# Substitutions in an antibody Fv against a Lactococcus ubiquitin-like domain

The site on this Lactococcus ubiquitin-like domain-containing protein posed a mixed chemical problem. Its strands and helices set nonpolar side chains among charged ones, so a binder had to cover greasy surface without leaving buried charges or backbone groups unpaired.

Target sequence: MFEITLVMQNDEMDIVIPKKVTFGRLRSLLRSLFLEHGNALPENILLKIQGKTVRLQDSDWLSDFGIGNGEKIEIVIGEGGES

Starting Fv: VH: EVQLVESGGGLVQPGGSLRLSCAASGFMFNFVANNWVRQAPGKGLEWVGEIRTKANSYTTHYAESVKGRFTISRDDSKNSLYLQMNSLKTEDTAVYYCARGTIRIDDDGNVLNLISPWGQGTTVTVSS VL: DIVMTQTPLSLSVTPGQPASISCKSSQSLLYNDTFDLLNWVLQKPGQSPQRLIYEASNRFSGVPDRFSGSGSGTDFTLKISRVEAEDVGVYYCMQSYSDPTFGQGTKLEIK

Backbone model:
């Protein structure tokens, strides 16, 4: 298990996730968590890794990119922020 | 930044009542279970109780030593946790901490709440 | 209630030397034959408790790697490989298998 910090807007949340997970699976797990608490996130939310400039595809494994314990992962909701 | 600030402690006589508050900021308060933990002078830590999230119907659980006398509530719109303490006894004298949970997701997507960081505490003294 | 028993209750250690704290539970803390719901918490002098270890062996973010947890079922151990002055305080094990309960605490001092 990895402990990471989720960041969204002004708030953060410490969360423990499986060591072996793809970005797509992580996105799905987060959407399910938020929906359970009354917050429907868009299907195509972005996950930004603090201090890293690469954007990962859904099939990418977190461990293959050195992403692990102690990372901050920002949930970026694309409304008004489209490029 | 994450902050948990307890308030409402004080001196009260046996049989009296107090209401403690915990103001939270800087984290997603409504996603986690919240807890009260206390520490009597010169003694160890004692869990007092919890209140779960809206997703879990705000269910509460209490330590046997306080059941029926203490009530935990939360207001997610104010990011606040409360402890109503009634019928206070001298053995309730302690520093009271609020503590938030940490979300754990397993490989199957099941969600667990872990007890995690604590506030600075508020002191309750019950004496004649 | 699940009773948590810590030994020793007090420990005096020379800086740079290892320390070991035992915690035993009155029943198994193993959840779904997969992981133990046993936590370690440190309370430094004059401070609020702070988290160290979850699920018997996992360090929280920011916890130095000189801290390690081990054990399963009913028998658990916290080890500090090289004690530093900042490690002074009271260490508690805590189970979250049922309504949480704490060990009595182990006071770590530097001699």
């Amino acid at each position: 298990m990895f402990e990471i910090t989720l960041v969204m807007q002004n708030d953060e949340m410490d969360i423990v996730i499986p060591k072996k997970v793809t970005f797509g699976r992580l996105r799905s797990l987060l959407r399910s968590l938020f929906l359970e608490h009354g917050n429907a996130l868009p299907e195509n939310i972005l996950l930004k890794i603090q201090g890293k400039t690469v954007r990962l595809q859904d099939s990418d494994w977190l461990s293959d990119f050195g992403i692990g314990n102690g990372e901050k992962i920002e949930i970026v909701i694309g409304e008004g922020g489209e490029s | 930044e994450v902050q948990l600030v307890e308030s409402g402690g004080g001196l009260v006589q046996p049989g009296g009542s107090l209401r403690l508050s915990c103001a939270a900021s800087g984290f997603m308060f409504n996603f986690v279970a919240n807890n009260w933990v206390r520490q009597a002078p010169g003694k160890g830590l004692e869990w007092v109780g919890e209140i779960r999230t809206k997703a879990n119907s705000y269910t509460t659980h209490y330590a046997e030593s306080v059941k029926g006398r203490f009530t935990i509530s939360r207001d997610d719109s104010k990011n606040s946790l409360y402890l109503q303490m009634n019928s206070l006894k001298t053995e309730d004298t302690a520093v009271y901490y609020c503590a938030r949970g940490t979300i754990r997701i397993d490989d199957d997507g099941n969600v667990l709440n872990l007890i995690s960081p604590w506030g600075q505490g508020t002191t309750v003294t019950v004496s004649s | 209630d699940i009773v948590m028993t810590q030994t020793p209750l007090s420990l005096s250690v020379t800086p740079g030397q290892p320390a070991s704290i035992s915690c035993k539970s009155s029943q198994s803390l193993l959840y779904n034959d997969t992981f133990d719901l046993l936590n370690w918490v440190l309370q430094k002098p004059g401070q609020s408790p702070q988290r160290l270890i979850y699920e018997a062996s996992n360090r929280f973010s920011g916890v130095p790697d000189r801290f390690s947890g081990s054990g399963s079922g009913t028998d658990f151990t916290l080890k500090i490989s090289r004690v530093e002055a900042e490690d002074v305080g009271v260490y508690y094990c805590m189970q979250s298998y049922s309504d949480p309960t704490f060990g009595q605490g182990t006071k770590l001092e530097i001699k």

All structures were computed, and each effect on binding was judged from a prediction model's assessment of the interface, not measured. Numbering is sequential along each chain, and residues marked heavy or light belong to the antibody.

## Heavy Phe31Leu

Heavy Phe31Leu was predicted to leave binding about the same. This CDR-H1 position stayed hydrophobic but lost its ring. Neither the variant nor the start had a reliable pose, so contacts could not be compared, and the start remained the running best.

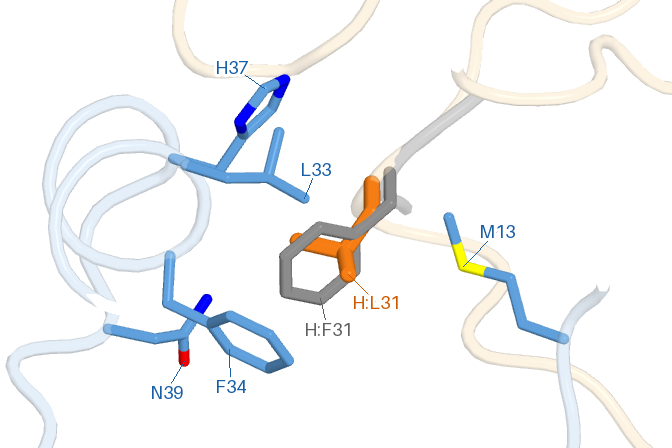
Heavy Phe31Leu, old side chain gray and new orange, with target Met13, Leu33, Phe34 and His37 in blue. These views use one predicted model apiece and draw its polar contacts as dashes; only those that persist from model to model count as bonds in the text.

## Heavy Phe27Pro/Gly109Ala

Heavy Phe27Pro/Gly109Ala was predicted to bind worse and was dropped. The substitutions restricted backbone freedom in CDR-H1 and CDR-H3, but no dependable contacts were available to explain the loss.

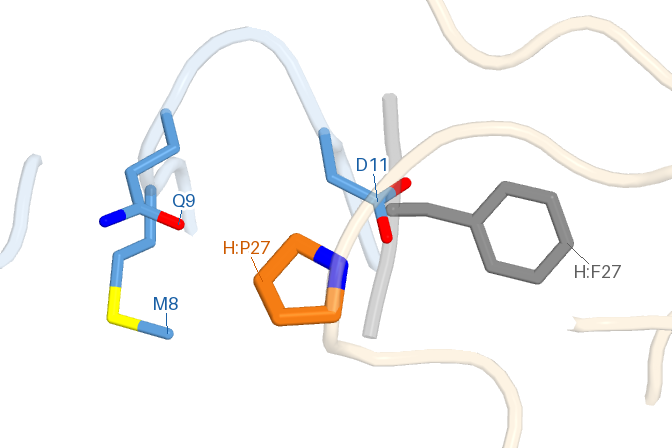
Heavy Phe27Pro near target Met8, Gln9 and Asp11, with the old binder laid onto the new pose.

## Heavy Phe31Thr

Heavy Phe31Thr was predicted to impair binding and was discarded. Since leucine had been tolerated, the position may have preferred a larger nonpolar side chain, though the pose remained uncertain.

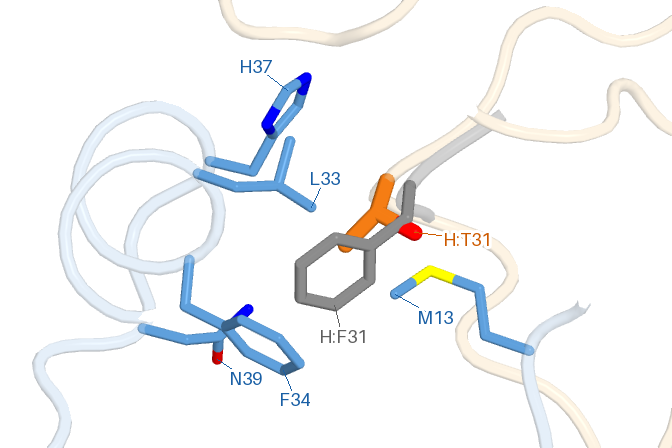
Heavy Phe31Thr with target Met13, Leu33, Phe34 and His37.

## Heavy Asp107Tyr

Heavy Asp107Tyr was predicted to improve binding and became the running best. The Fv now had a credible pose, in which this CDR-H3 tyrosine lay against target Val21 and Arg25 and hydrogen-bonded to that arginine through its backbone. A ring probably covered the valine and the arginine's aliphatic stem better than a short carboxylate could.

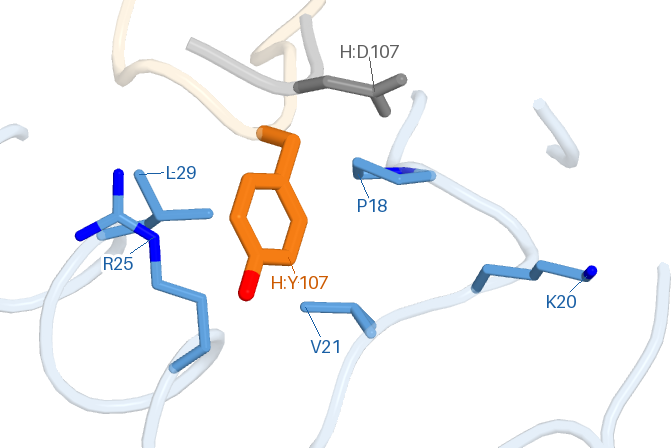
Heavy Asp107Tyr with target Pro18, Val21, Arg25 and Leu29.

## Heavy Phe31His and light Asn58Leu/Arg59Leu/Phe60Lys

Combining heavy Phe31His with light Asn58Leu/Arg59Leu/Phe60Lys was predicted to impair binding severely. Heavy Phe31 had nestled among target Met13, Leu33, Phe34 and His37. In light CDR-L2, Asn58 had grazed target Met1, the Arg59 backbone had bonded to target Asn69, and Phe60 had rested on target Glu3. The variant lost its defined pose and was rejected. Histidine, like threonine, may have been too polar, but its effect was not isolated.

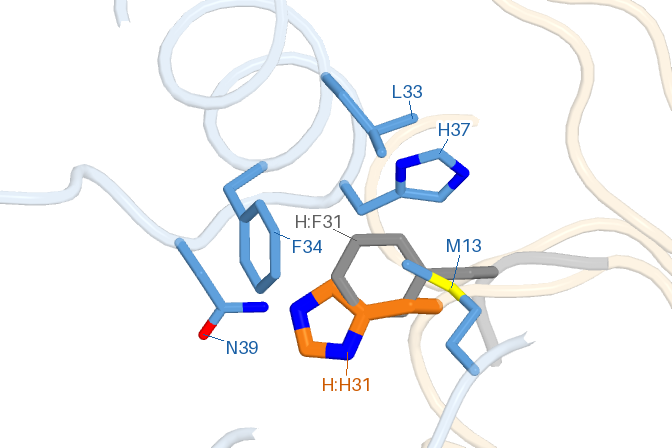
Heavy Phe31His with target Met13, Leu33, Phe34 and His37.

## Heavy Ile105Val/Asp106Ile and light Phe60Lys/Ser61Lys

Heavy Ile105Val/Asp106Ile with light Phe60Lys/Ser61Lys was predicted to bind far worse and was set aside. In heavy CDR-H3, Ile105 had contacted target Ile15 and Leu29 and paired backbones with target Val16, while Asp106 was peripheral. Light Phe60 and Ser61 had both engaged target Glu3. Lysines near that glutamate might seem attractive, yet no reliable pose survived, perhaps because packing and hydrogen bonds were disturbed together.

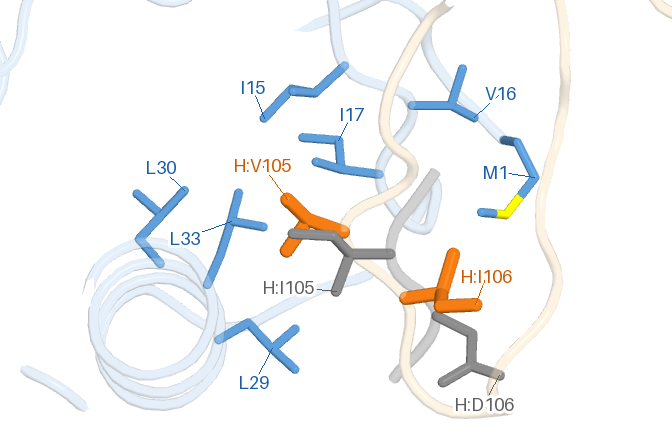
Heavy Ile105Val/Asp106Ile with target Met1, Ile15, Val16 and Leu29.

## Heavy Arg104Val

With heavy Arg104Val, the Fv was predicted to bind worse, so arginine stayed. It had reached from CDR-H3 to target Met1 and Val16, whereas valine reached only Val16, suggesting that length mattered. Elsewhere, heavy Thr53 gained packing against target His37, and heavy Met28 lost its packing against target Glu12.

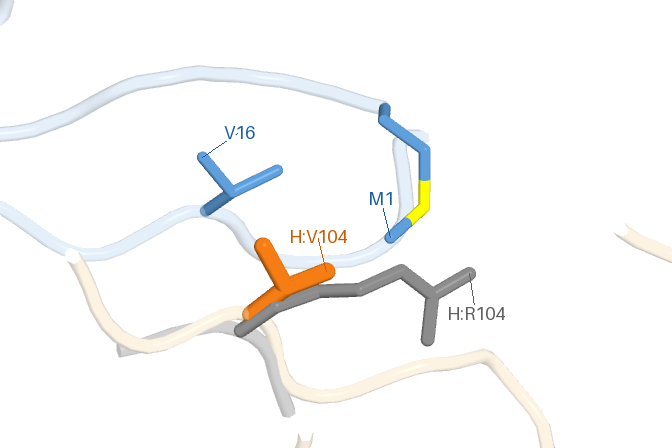
Heavy Arg104Val with target Met1 and Val16.

## Heavy Met28Glu

Predicted binding was essentially unchanged by heavy Met28Glu, which was not adopted. The CDR-H1 methionine had contacted target Met8, Asp11, Glu12, Met13 and Phe34 and paired backbones with Glu12. Glutamate only brushed target Glu12 and Met13, and light Arg51 lost its salt bridge to target Asp14. These losses left the neutral outcome unexplained.

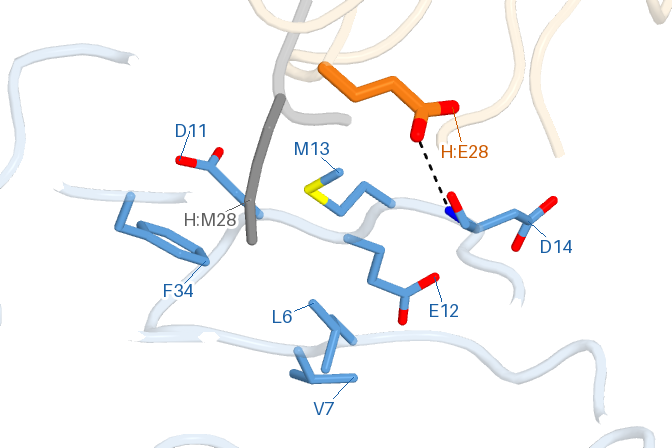
Heavy Met28Glu with target Asp11, Glu12, Met13 and Phe34.

## Light Glu55Trp/Asn58Val

Light Glu55Trp/Asn58Val was predicted to bind much worse and was dropped. Both original CDR-L2 residues had only skimmed target Met1, yet the variant could not be placed reliably. Tryptophan may have crowded this edge, or valine may have altered the loop.

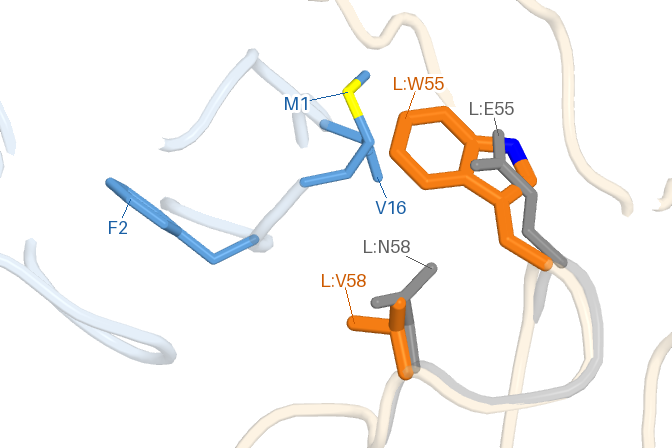
Light Glu55Trp/Asn58Val laid onto the earlier design's pose, with target Met1, Phe2 and Val16.

## Heavy Thr102Val/Ile103Pro/Ser116Gly and light Phe35Ile

Heavy Thr102Val/Ile103Pro/Ser116Gly plus light Phe35Ile was predicted to improve binding greatly, and all four substitutions entered the running best. Heavy Val102 retained threonine's contacts with target Asp14 and Ile15. Heavy Pro103 gave up packing against target Ile15 and Leu33 but kept the backbone hydrogen bond to target Val16. Heavy 116 in CDR-H3 and light 35 in CDR-L1 had no consistent contact before or after. Elsewhere, heavy Phe31 reached target Asn39, and heavy Thr53 gained packing and a hydrogen bond with target His37. Proline may have stiffened CDR-H3 in a suitable shape, but no substitution could be credited alone.

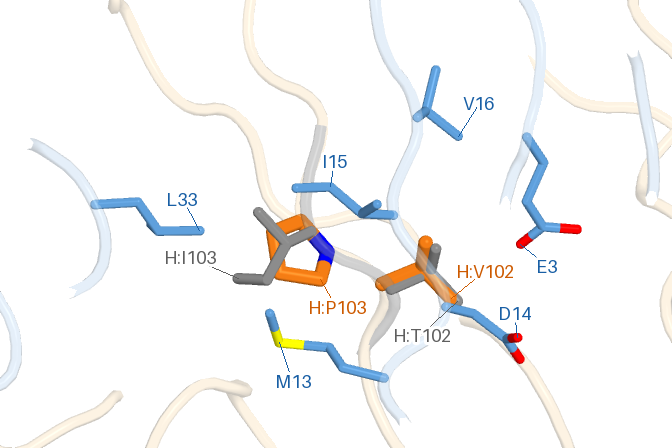
Heavy Thr102Val/Ile103Pro with target Asp14, Ile15, Val16 and Leu33.

## Heavy Arg104Leu/Ile105Pro and light Tyr54Ser/Glu55Arg

The variant carrying heavy Arg104Leu/Ile105Pro and light Tyr54Ser/Glu55Arg was predicted to bind far worse and was rejected. Heavy Arg104, heavy Ile105 and light framework Tyr54 had all converged on target Val16, with light Glu55 just touching target Met1. The pose became uncertain. Proline lacks an amide hydrogen and may have broken the backbone pairing at heavy 105, although the other substitutions could also have contributed.

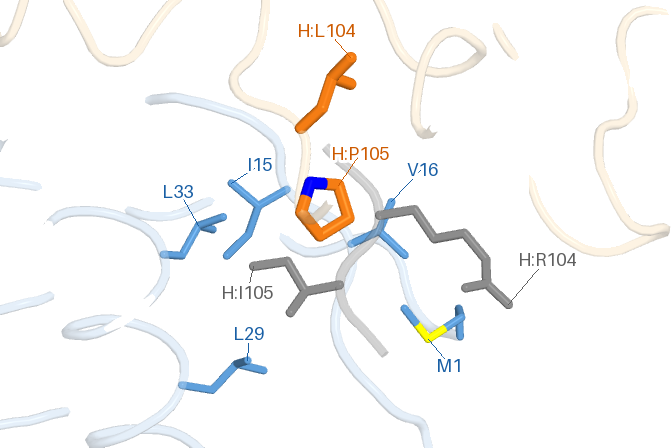
Heavy Arg104Leu/Ile105Pro with target Met1, Ile15, Val16 and Leu29.

## Heavy Ala33Ser/Asn113Gln

Heavy Ala33Ser/Asn113Gln was predicted to bind better and was carried forward. Neither position, in CDR-H1 and CDR-H3 respectively, steadily touched the target before or after. Heavy Phe31 lost contact with target Asn39, while target His37 lost its hydrogen bond to heavy Thr53 and its packing with heavy Ala55. The contacts did not account for the gain.

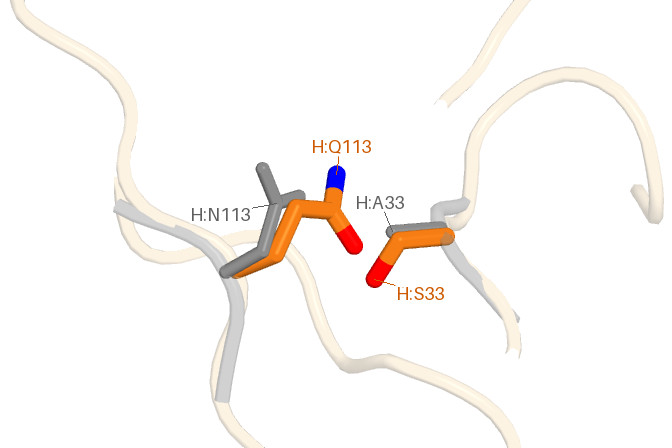
Heavy Ala33Ser/Asn113Gln, with no target residue near enough to draw.

## Heavy Pro103Glu and light Tyr54Trp

Together, heavy Pro103Glu and light Tyr54Trp were predicted to impair binding sharply and were discarded. Glutamate kept the backbone bond to target Val16, traded target Met13 for Ile15 and Leu33, and hydrogen-bonded to target His37. Tryptophan extended beyond target Val16 to Met1, Phe2 and Glu3, while light Ser61 stopped packing against that Glu3. Burying a charge, loosening the loop or accommodating the larger ring may have outweighed the added contacts.

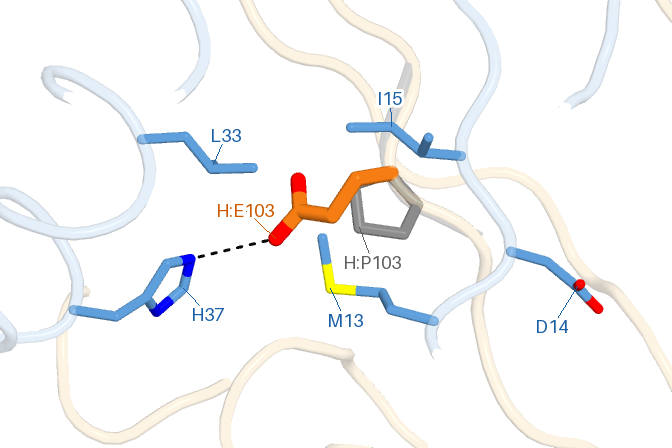
Heavy Pro103Glu with target Met13, Ile15, Leu33 and His37.

## Heavy Thr53Asn/Gly109Ile

Heavy Thr53Asn/Gly109Ile was predicted to bind much worse, and the running best stood. Heavy Thr53 in CDR-H2 had leaned on target His37, and heavy Gly109 had passed close to target Arg25 and Leu29. No trustworthy pose remained. As with the earlier alanine, replacing glycine may have strained or crowded the loop, but neither replacement was tested alone.

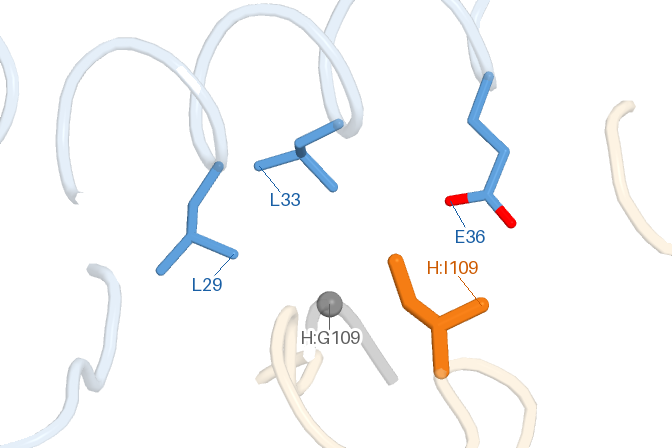
Heavy Gly109Ile laid onto the earlier design's pose, with target Leu29, Leu33 and Glu36.

## Heavy Asp106Trp

Heavy Asp106Trp was predicted to impair binding greatly and was not kept. Aspartate had lightly touched target Pro18 and Leu29, whereas tryptophan settled against target Met1. Heavy Tyr107 gained contact with target Pro18, but light Ser61 lost its hydrogen bond to the target Gly70 backbone. A small polar residue may have supported the shape of CDR-H3, an idea also consistent with the earlier isoleucine-containing variant.

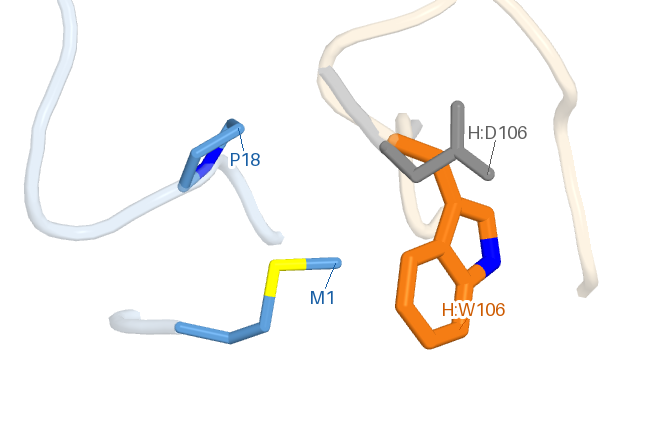
Heavy Asp106Trp with target Met1 and Pro18.

## The resulting design and the target's preferences

The best design combined heavy Ala33Ser/Thr102Val/Ile103Pro/Asp107Tyr/Asn113Gln/Ser116Gly with light Phe35Ile. It was predicted to bind far better than the start, with a confidently modelled interface.

Final Fv: VH: EVQLVESGGGLVQPGGSLRLSCAASGFMFNFVSNNWVRQAPGKGLEWVGEIRTKANSYTTHYAESVKGRFTISRDDSKNSLYLQMNSLKTEDTAVYYCARGVPRIDYDGNVLQLIGPWGQGTTVTVSS VL: DIVMTQTPLSLSVTPGQPASISCKSSQSLLYNDTIDLLNWVLQKPGQSPQRLIYEASNRFSGVPDRFSGSGSGTDFTLKISRVEAEDVGVYYCMQSYSDPTFGQGTKLEIK

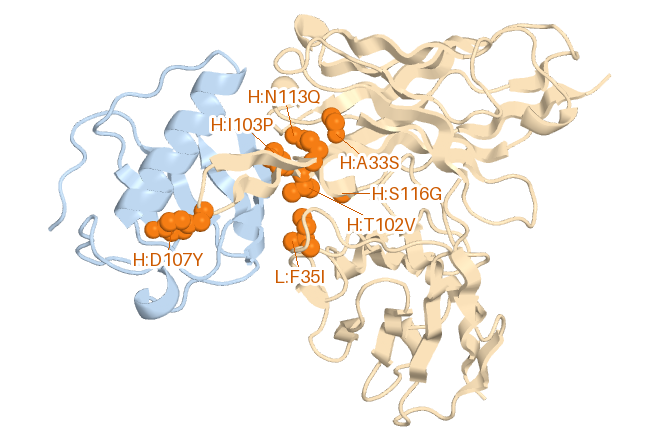
The final complex, target pale blue and binder pale orange, with side chains that differ from the start as orange spheres.

The predictions favored a CDR-H3 that paired backbones with target Val16 through heavy Pro103 and Ile105. Around that pairing they favored nonpolar side chains at heavy 102 and 105 against target Ile15, a long one at heavy 104 reaching target Met1, and an aromatic at heavy 107 against target Val21 and Arg25. That tyrosine was the only gain traced to a single substitution.

In CDR-H1, a sizeable hydrophobe at heavy 31 suited the patch around target Leu33 and Phe34, whereas heavy Met28 was replaceable despite its broad contacts. The target's acids had partners: heavy Arg100 and light Arg51 formed salt bridges with target Asp14, and light Arg51 and Ser61 engaged target Glu3.

The predictions argued against polarity at heavy 31, shortening at heavy 104 and hydrophobic bulk at heavy 106. Less certainly, because the substitutions came in groups, they also disfavored charge at heavy 103, proline at heavy 105, replacing heavy Gly109, and remodelling light Tyr54 or the adjoining CDR-L2.